The target is a bacterial protein annotated as a predicted nucleic acid-binding protein containing a PIN domain.

Target sequence: MIVVDTNILAHFWLPSDSTELCDSLYQQDPEWVAPILWRSEFRNVVSLYLRKDLINLAEALLIVEKAELQMKNNQFQVNSVQVLHHVSESTCSSYDCEFISLAEDLDLELITLDKQLLSEFPNLAKYPDQIINT

Starting minibinder sequence: LSREDLRVPARIRLGVALRIFAELFEGGREREFRRRVEEILESDADSEELFERGVDLVAEFMGVGREEARRMLKKVLRMSYEHARAFLESR

Co-folded model of the target and the binder:
Amino acid sequence: MIVVDTNILAHFWLPSDSTELCDSLYQQDPEWVAPILWRSEFRNVVSLYLRKDLINLAEALLIVEKAELQMKNNQFQVNSVQVLHHVSESTCSSYDCEFISLAEDLDLELITLDKQLLSEFPNLAKYPDQIINT
Amino acid sequence: LSREDLRVPARIRLGVALRIFAELFEGGREREFRRRVEEILESDADSEELFERGVDLVAEFMGVGREEARRMLKKVLRMSYEHARAFLESR
Repeated sequence: MIVVDTNILAHFWLPSDSTELCDSLYQQDPEWVAPILWRSEFRNVVSLYLRKDLINLAEALLIVEKAELQMKNNQFQVNSVQVLHHVSESTCSSYDCEFISLAEDLDLELITLDKQLLSEFPNLAKYPDQIINT
Repeated sequence: LSREDLRVPARIRLGVALRIFAELFEGGREREFRRRVEEILESDADSEELFERGVDLVAEFMGVGREEARRMLKKVLRMSYEHARAFLESR
């Protein structure tokens, strides 16, 4: 069981340079967890593809439906006090700190490609290769 | 749910890649390429057949051999939008 940021889900569901890496991550650990914020962030990523005409509306709706089905029982509220403590001690956004807060609360690792998260929270934030090869 | 139930269909991934190729063309050629893409994606073919039809379409519109079109489409399938645009424009 691992916490994933929204970009891991985006690379898993949409074509990217990191799609194969995220496919391998899923094969290693299929139980992905995230703050409920992931839904809003994921819709924003899908909307960019829709606006570029890379996907049509039916395809966008299917992608969102499948991603929400994946995360149905693995999405959680976060503690605002804890989030703001992490914000105050870092340069990360409150959005990013939701993922950190959830990983800390559940005693799980956060899997991310975000260099800022990896550098500022090295005990919690890990790159996908660090999990796949262990 | 099974692993396959939780994946984006290969059809959608192929569609994204082919629609990136469409941006290489203009006017009537772009519209015709996009129309052909939608015909491919609406078919009942399996993912391997869809891919091969995509290769044929890319080869036709780019004026390249089928094996070169296959290599290009395979690469674009593994790229972000920005990377794919840079790759295709550098050719």

Every structure and outcome here is computed rather than measured, so each verdict on binding is a prediction from a modeled interface.

We begin with M79G/H83Y on the binder, which comes out behind its parent, the starting design, in the prediction. Binder His83 rests on target Asp17 and hydrogen-bonds to it, whereas Tyr83 lies against target Lys52. Gly79, like the methionine it replaces, only grazes the target. The backbone bond from binder Ser80 to Asp17 disappears too, and a new one from binder Arg78 apparently does not compensate.

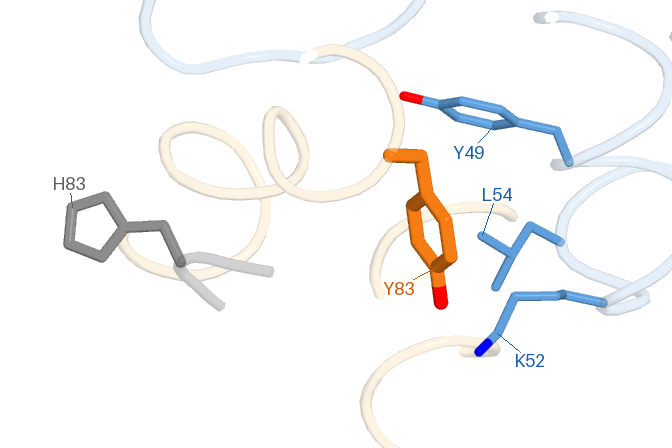
H83Y near target Tyr49, Lys52 and Leu54, with the old binder laid onto the new pose, the old side chain gray, the new one orange and target residues blue. Here and below, any dashes link polar atoms that lie close in one sampled model; a bond that most other predictions lack is treated as absent in the text.

Now take R7K/I12H/E23D/Y81E. By the model, this mutant is far less likely to bind, and it cannot be placed reliably on the target. In the parent, Arg7 forms a salt bridge with target Asp23, Ile12 sits against target Glu59, Leu62 and Ile63, and Tyr81 covers target Lys52 and Leu54. Bringing histidine and glutamate to those largely nonpolar surfaces may be costly, though the edits cannot be separated.

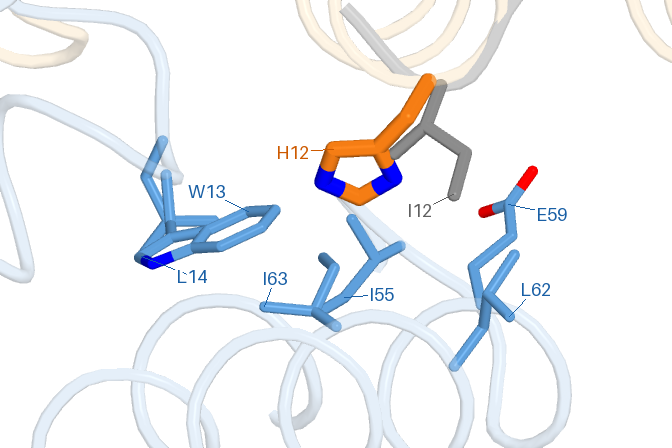
I12H, laid onto the parent's pose, near target Trp13, Glu59, Leu62 and Ile63.

The pair V16F/S80I is strongly disfavored by the calculation, and no trustworthy complex emerges. Binder Val16 nestles among target Pro15, Tyr49 and Leu54, where a phenyl ring may not fit. Binder Ser80 bonds to target Asp17 through its backbone, which isoleucine could do in principle, but a branched side chain might reshape that loop.

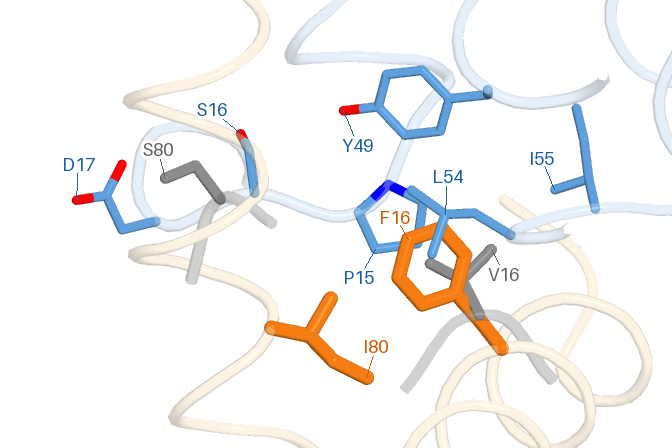
V16F/S80I with target Pro15, Asp17, Tyr49 and Leu54.

With V8A/R19D, the design is far inferior by the score, and its position on the target is uncertain. The parent's Arg19 lies along target Leu54, hydrogen-bonds to its backbone and pairs with target Glu59. Aspartate is much shorter and would bring a negative charge toward that glutamate, a plausible cause of the drop. Alanine also trims binder Val8, which had leaned on target Trp13.

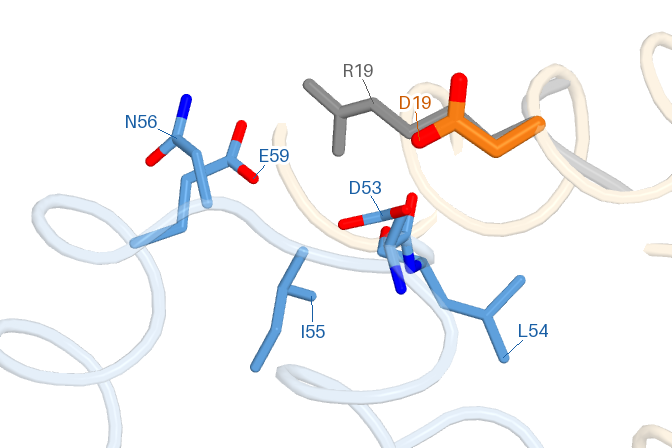
R19D, laid onto the parent's pose, with target Asp53, Leu54 and Glu59.

The single edit L41N comes out about level with the parent in the prediction. Binder residue 41 only brushes target Glu59 as either leucine or asparagine, so there is probably little to lose. Binder Asp5 now touches target Lys66, and binder Glu38 hydrogen-bonds to target Asn56, without a clear benefit. The edit is not kept.

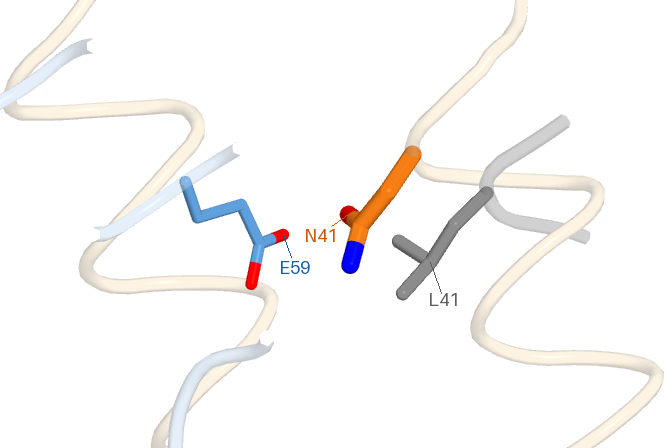
L41N beside target Glu59.

Next, V8A/R13Y/R19E/H83E falls far behind in the prediction, with no dependable docked arrangement. In the parent, Arg13 hydrogen-bonds to the backbone of target Phe12, lies on target Pro15 and forms a salt bridge with target Asp23. Tyrosine cannot supply that charge. The new glutamates replace the partners of target Glu59 and Asp17, so repulsion between acids may add to the damage.

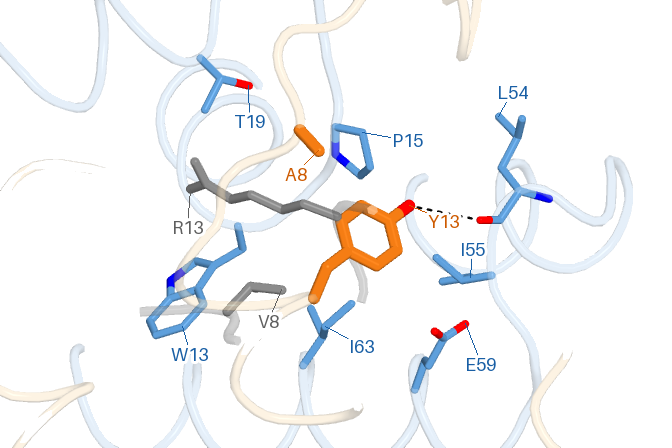
V8A/R13Y with target Trp13, Pro15, Thr19 and Ile63.

The calculation disfavors R3P/R19F/R78N/Y81P. Binder Phe19 makes no lasting contact, giving up the arginine's hold on target Leu54 and Glu59. Binder Asn78 still touches target Glu20 but without the salt bridge, Pro81 keeps target Leu54 and leaves Lys52, and residue 3 stays off the interface. Binder Val16 also slips from target Tyr49. Losing Arg19 is a natural suspect, although this mutant does not isolate it.

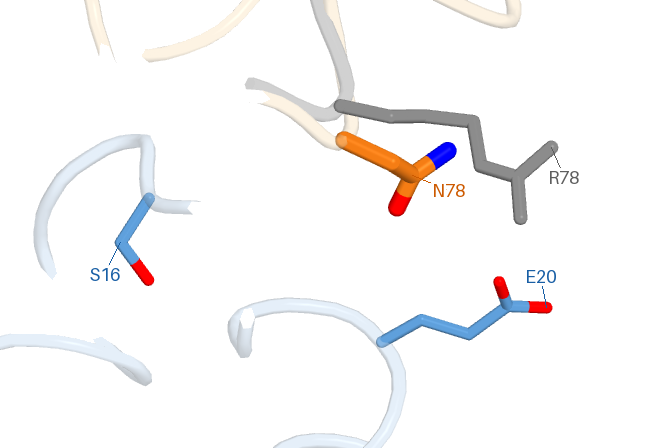
R78N with target Ser16 and Glu20.

Y81I on its own is inferior by the score. Binder Ile81 holds on to target Leu54 and trades Lys52 for Tyr49. Nearby, however, binder Ser80 and His83 lose their hydrogen bonds to target Asp17, which suggests that a reasonable local fit can come at the expense of the neighbors.

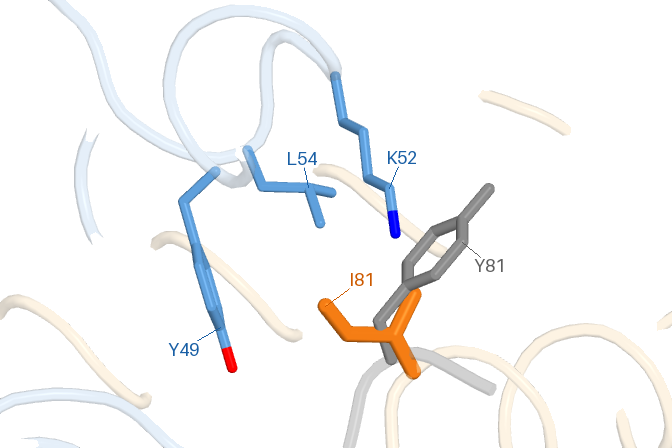
Y81I among target Tyr49, Lys52 and Leu54.

At the same position, Y81L is less likely to bind, by the model. Leucine meets target Lys52 and Leu54 just as tyrosine does, so its own contacts do not explain the result. Binder Arg85 now sits close to target Lys52, and repulsion between those positive charges may contribute.

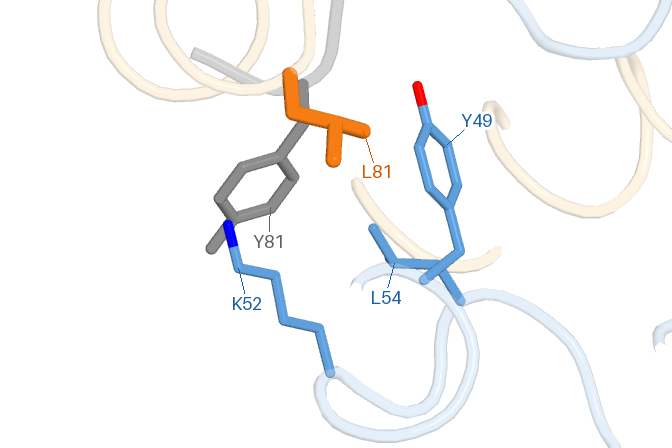
Y81L among target Tyr49, Lys52 and Leu54.

Now take R78D/Y81P, which comes out ahead in the prediction. Binder Asp78 gives up the salt bridge to target Glu20 and only skims target Ser16 and Asp17, so that bridge appears dispensable. Binder Pro81 settles against target Tyr49 and Leu54, and its compact, rigid ring may suit both that surface and the start of the binder's fifth helix. Elsewhere, binder Leu1 reaches target Trp13 and binder Asp5 reaches target Lys66, while binder Val16 leaves Tyr49. We cannot divide the credit between the edits. Both carry forward in the new parent.

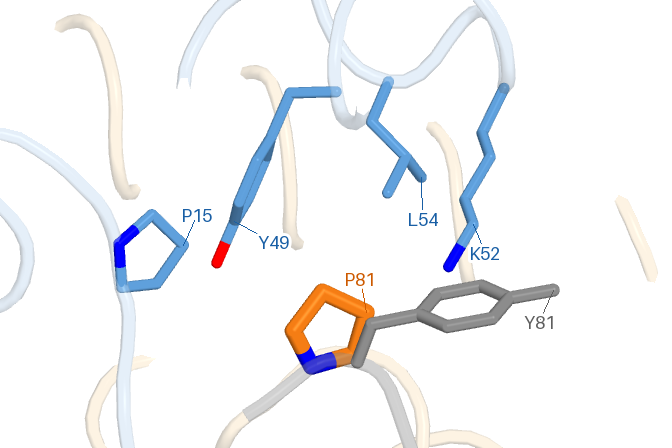
Y81P with target Pro15, Tyr49, Lys52 and Leu54.

Against this parent, L6R/P81Y is disfavored by the calculation. Binder Arg6 keeps the contact that Leu6 now makes with target Tyr26 and adds Phe12, while Tyr81 returns to target Lys52 and Leu54. But binder Arg13 loses its bonds to the target's Phe12 backbone and Asp23, and binder Asp5 leaves target Lys66. Another arginine near Phe12 may disturb Arg13, although removing the proline could matter as well.

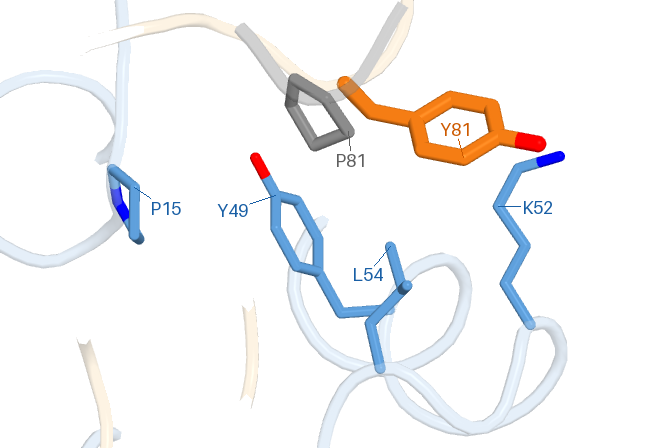
P81Y with target Pro15, Tyr49, Lys52 and Leu54.

By the score, P9T/R19T/E23D/D78L is far inferior. Binder Thr19 still touches target Leu54 but has neither the hydrogen bond to its backbone nor the salt bridge to target Glu59, which is probably the main loss. The binder's Asp23 and Leu78 make little or no contact. Binder Thr9 adds target Phe12 to the Trp13 contact that proline had, yet that does not rescue the combination.

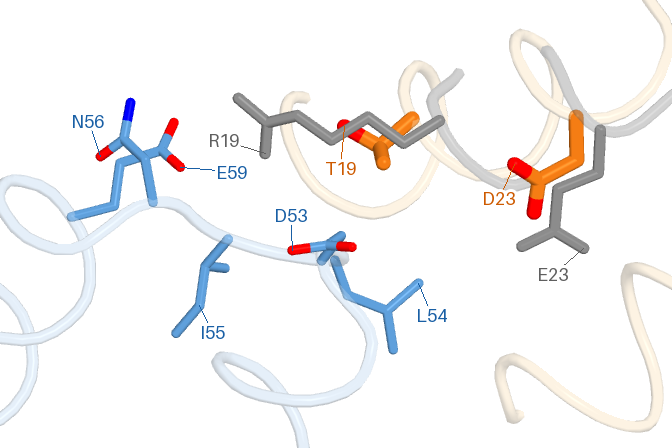
R19T/E23D with target Asp53, Leu54, Asn56 and Glu59.

The model finds L6I/G15L/M79F/H83K much less likely to bind. Binder Ile6 stays on target Tyr26, and Phe79 gains a backbone bond to target Ser16, but Lys83 loses the histidine's hydrogen bond to target Asp17 despite its complementary charge. Binder Leu15 presses on target Glu59, which parts from binder Ile12 and ends up near the like charge of binder Glu38. Crowding at position 15 and a looser hold on Asp17 are both plausible causes.

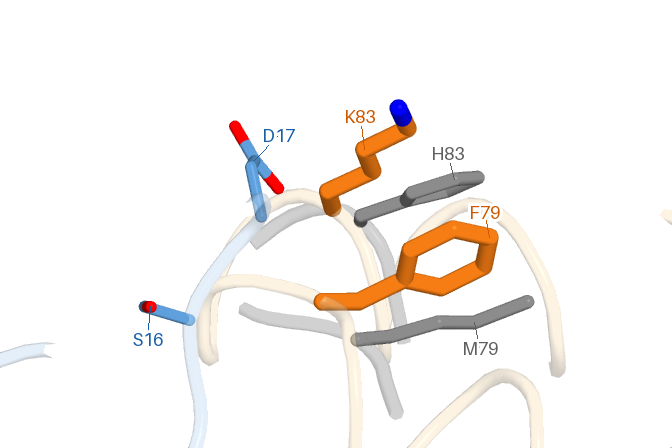
M79F/H83K beside target Ser16 and Asp17.

M79Y alone comes out far behind in the prediction. Like methionine, the tyrosine only skirts target Pro15, Ser16 and Asp17, so the local contacts offer no explanation. The losses are at the other end of the binder chain, where Leu1, Asp5 and Val8 leave target Gln70, Lys66 and Trp13, respectively. Perhaps the ring alters how the whole binder sits.

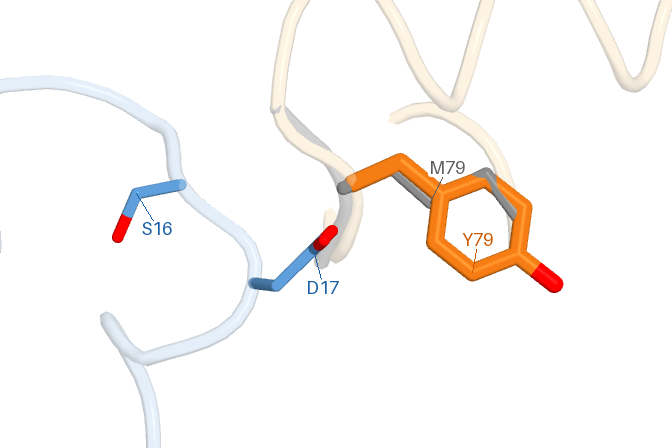
M79Y beside target Ser16 and Asp17.

The single edit P9Q is strongly favored by the calculation. Where binder Pro9 simply rests on target Trp13, Gln9 lies against both Trp13 and Phe12 and hydrogen-bonds to the Phe12 backbone. Glutamine's reach and its amide seem well suited to this spot, and removing a proline may also steady the first helix. Binder Val8 moves from target Trp13 to Lys66, Leu1 gains a backbone bond to target Tyr26 as Leu6 leaves it, and Val16 regains target Tyr49. Much of that rearrangement also appears in the Thr9 mutant, which lacks both the new bond to Phe12 and Arg19. P9Q joins the parent.

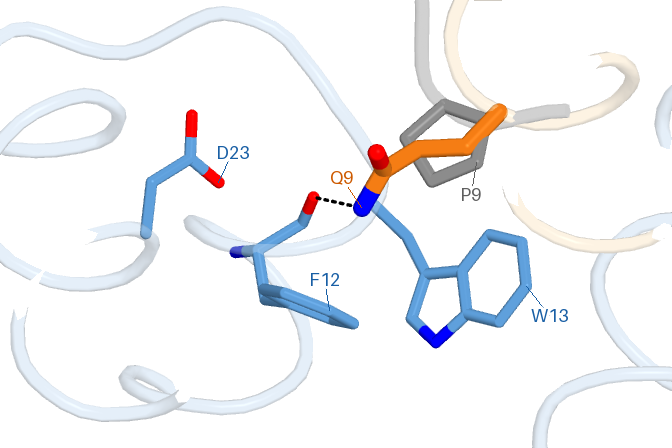
P9Q with target Phe12, Trp13 and Asp23.

Next, R13F/V16L/R19P/P81Y is far inferior by the score, and the model settles on no convincing complex. The edits remove the binder arginines that pair with target Asp23 and Glu59, enlarge the valine beside target Pro15 and restore tyrosine at position 81. They also put a proline in the middle of the first helix, so both the fold and the interface may suffer.

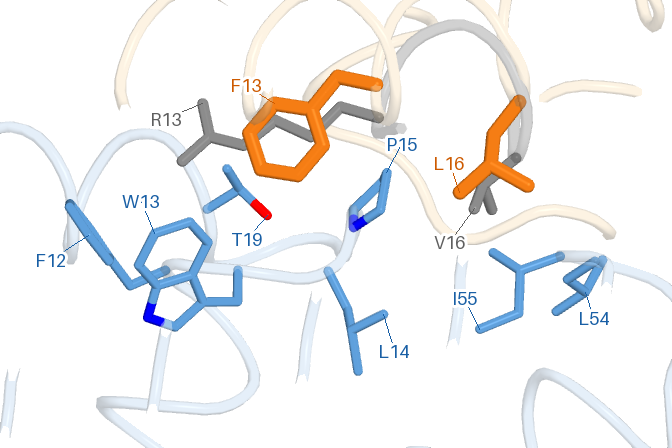
R13F/V16L with target Phe12, Pro15, Thr19 and Leu54.

With R3P/A10D/R11M/D78N, the design is more likely to bind, by the model. In the parent, Asp78 sits close to the like charge of target Glu20, and neutral Asn78 rests against that glutamate, presumably relieving the repulsion. Binder residues 3 and 10 remain without lasting contacts, Met11 just grazes target Glu59 and Leu62, and binder Glu38 gains a hydrogen bond to target Asn56. D78N offers the most direct explanation, but it is not tested alone. All these edits are kept.

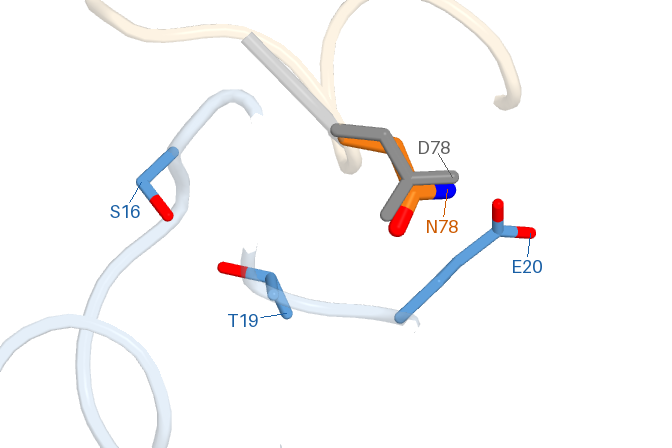
D78N with target Ser16, Thr19 and Glu20.

That mutant is the best design overall. It differs from the start by R3P/P9Q/A10D/R11M/R78N/Y81P, comes out far ahead of it in the prediction and has a confidently modeled interface.

Final sequence: LSPEDLRVQDMIRLGVALRIFAELFEGGREREFRRRVEEILESDADSEELFERGVDLVAEFMGVGREEARRMLKKVLNMSPEHARAFLESR

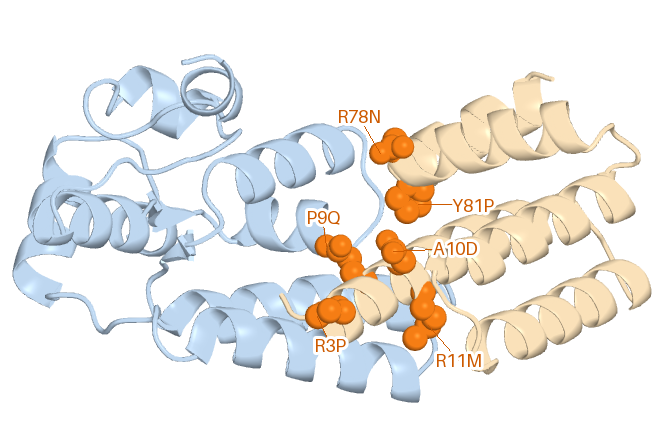
The whole final complex, with the target pale blue, the binder pale orange and side chains that differ from the start as orange spheres.

So what does this target want from a binder? The predictions favor a first helix whose long polar side chains reach the target's backbone and acids: Gln9 and Arg13 bonding to the backbone of target Phe12, Arg13 pairing with target Asp23, and Arg19 spanning target Leu54 and Glu59. Among them sit modest nonpolar residues, with Val8 on target Leu62 and Lys66, Ile12 on target Glu59, and Val16 on target Pro15, Tyr49 and Leu54. Of these, only Gln9 is established by a single edit, and the rest are inferred from contacts and combined edits.

Further along the binder, the predictions favor a neutral Asn78 beside target Glu20, a compact Pro81 on target Tyr49 and Leu54, and the Met79 and Ser80 backbone, together with His83, holding target Ser16 and Asp17. They disfavor tyrosine at binder position 79 and isoleucine or leucine at 81. They also disfavor every tested combination that replaces Arg13, Arg19 or His83 or adds bulk at position 15 or 16, even when it gains contacts elsewhere.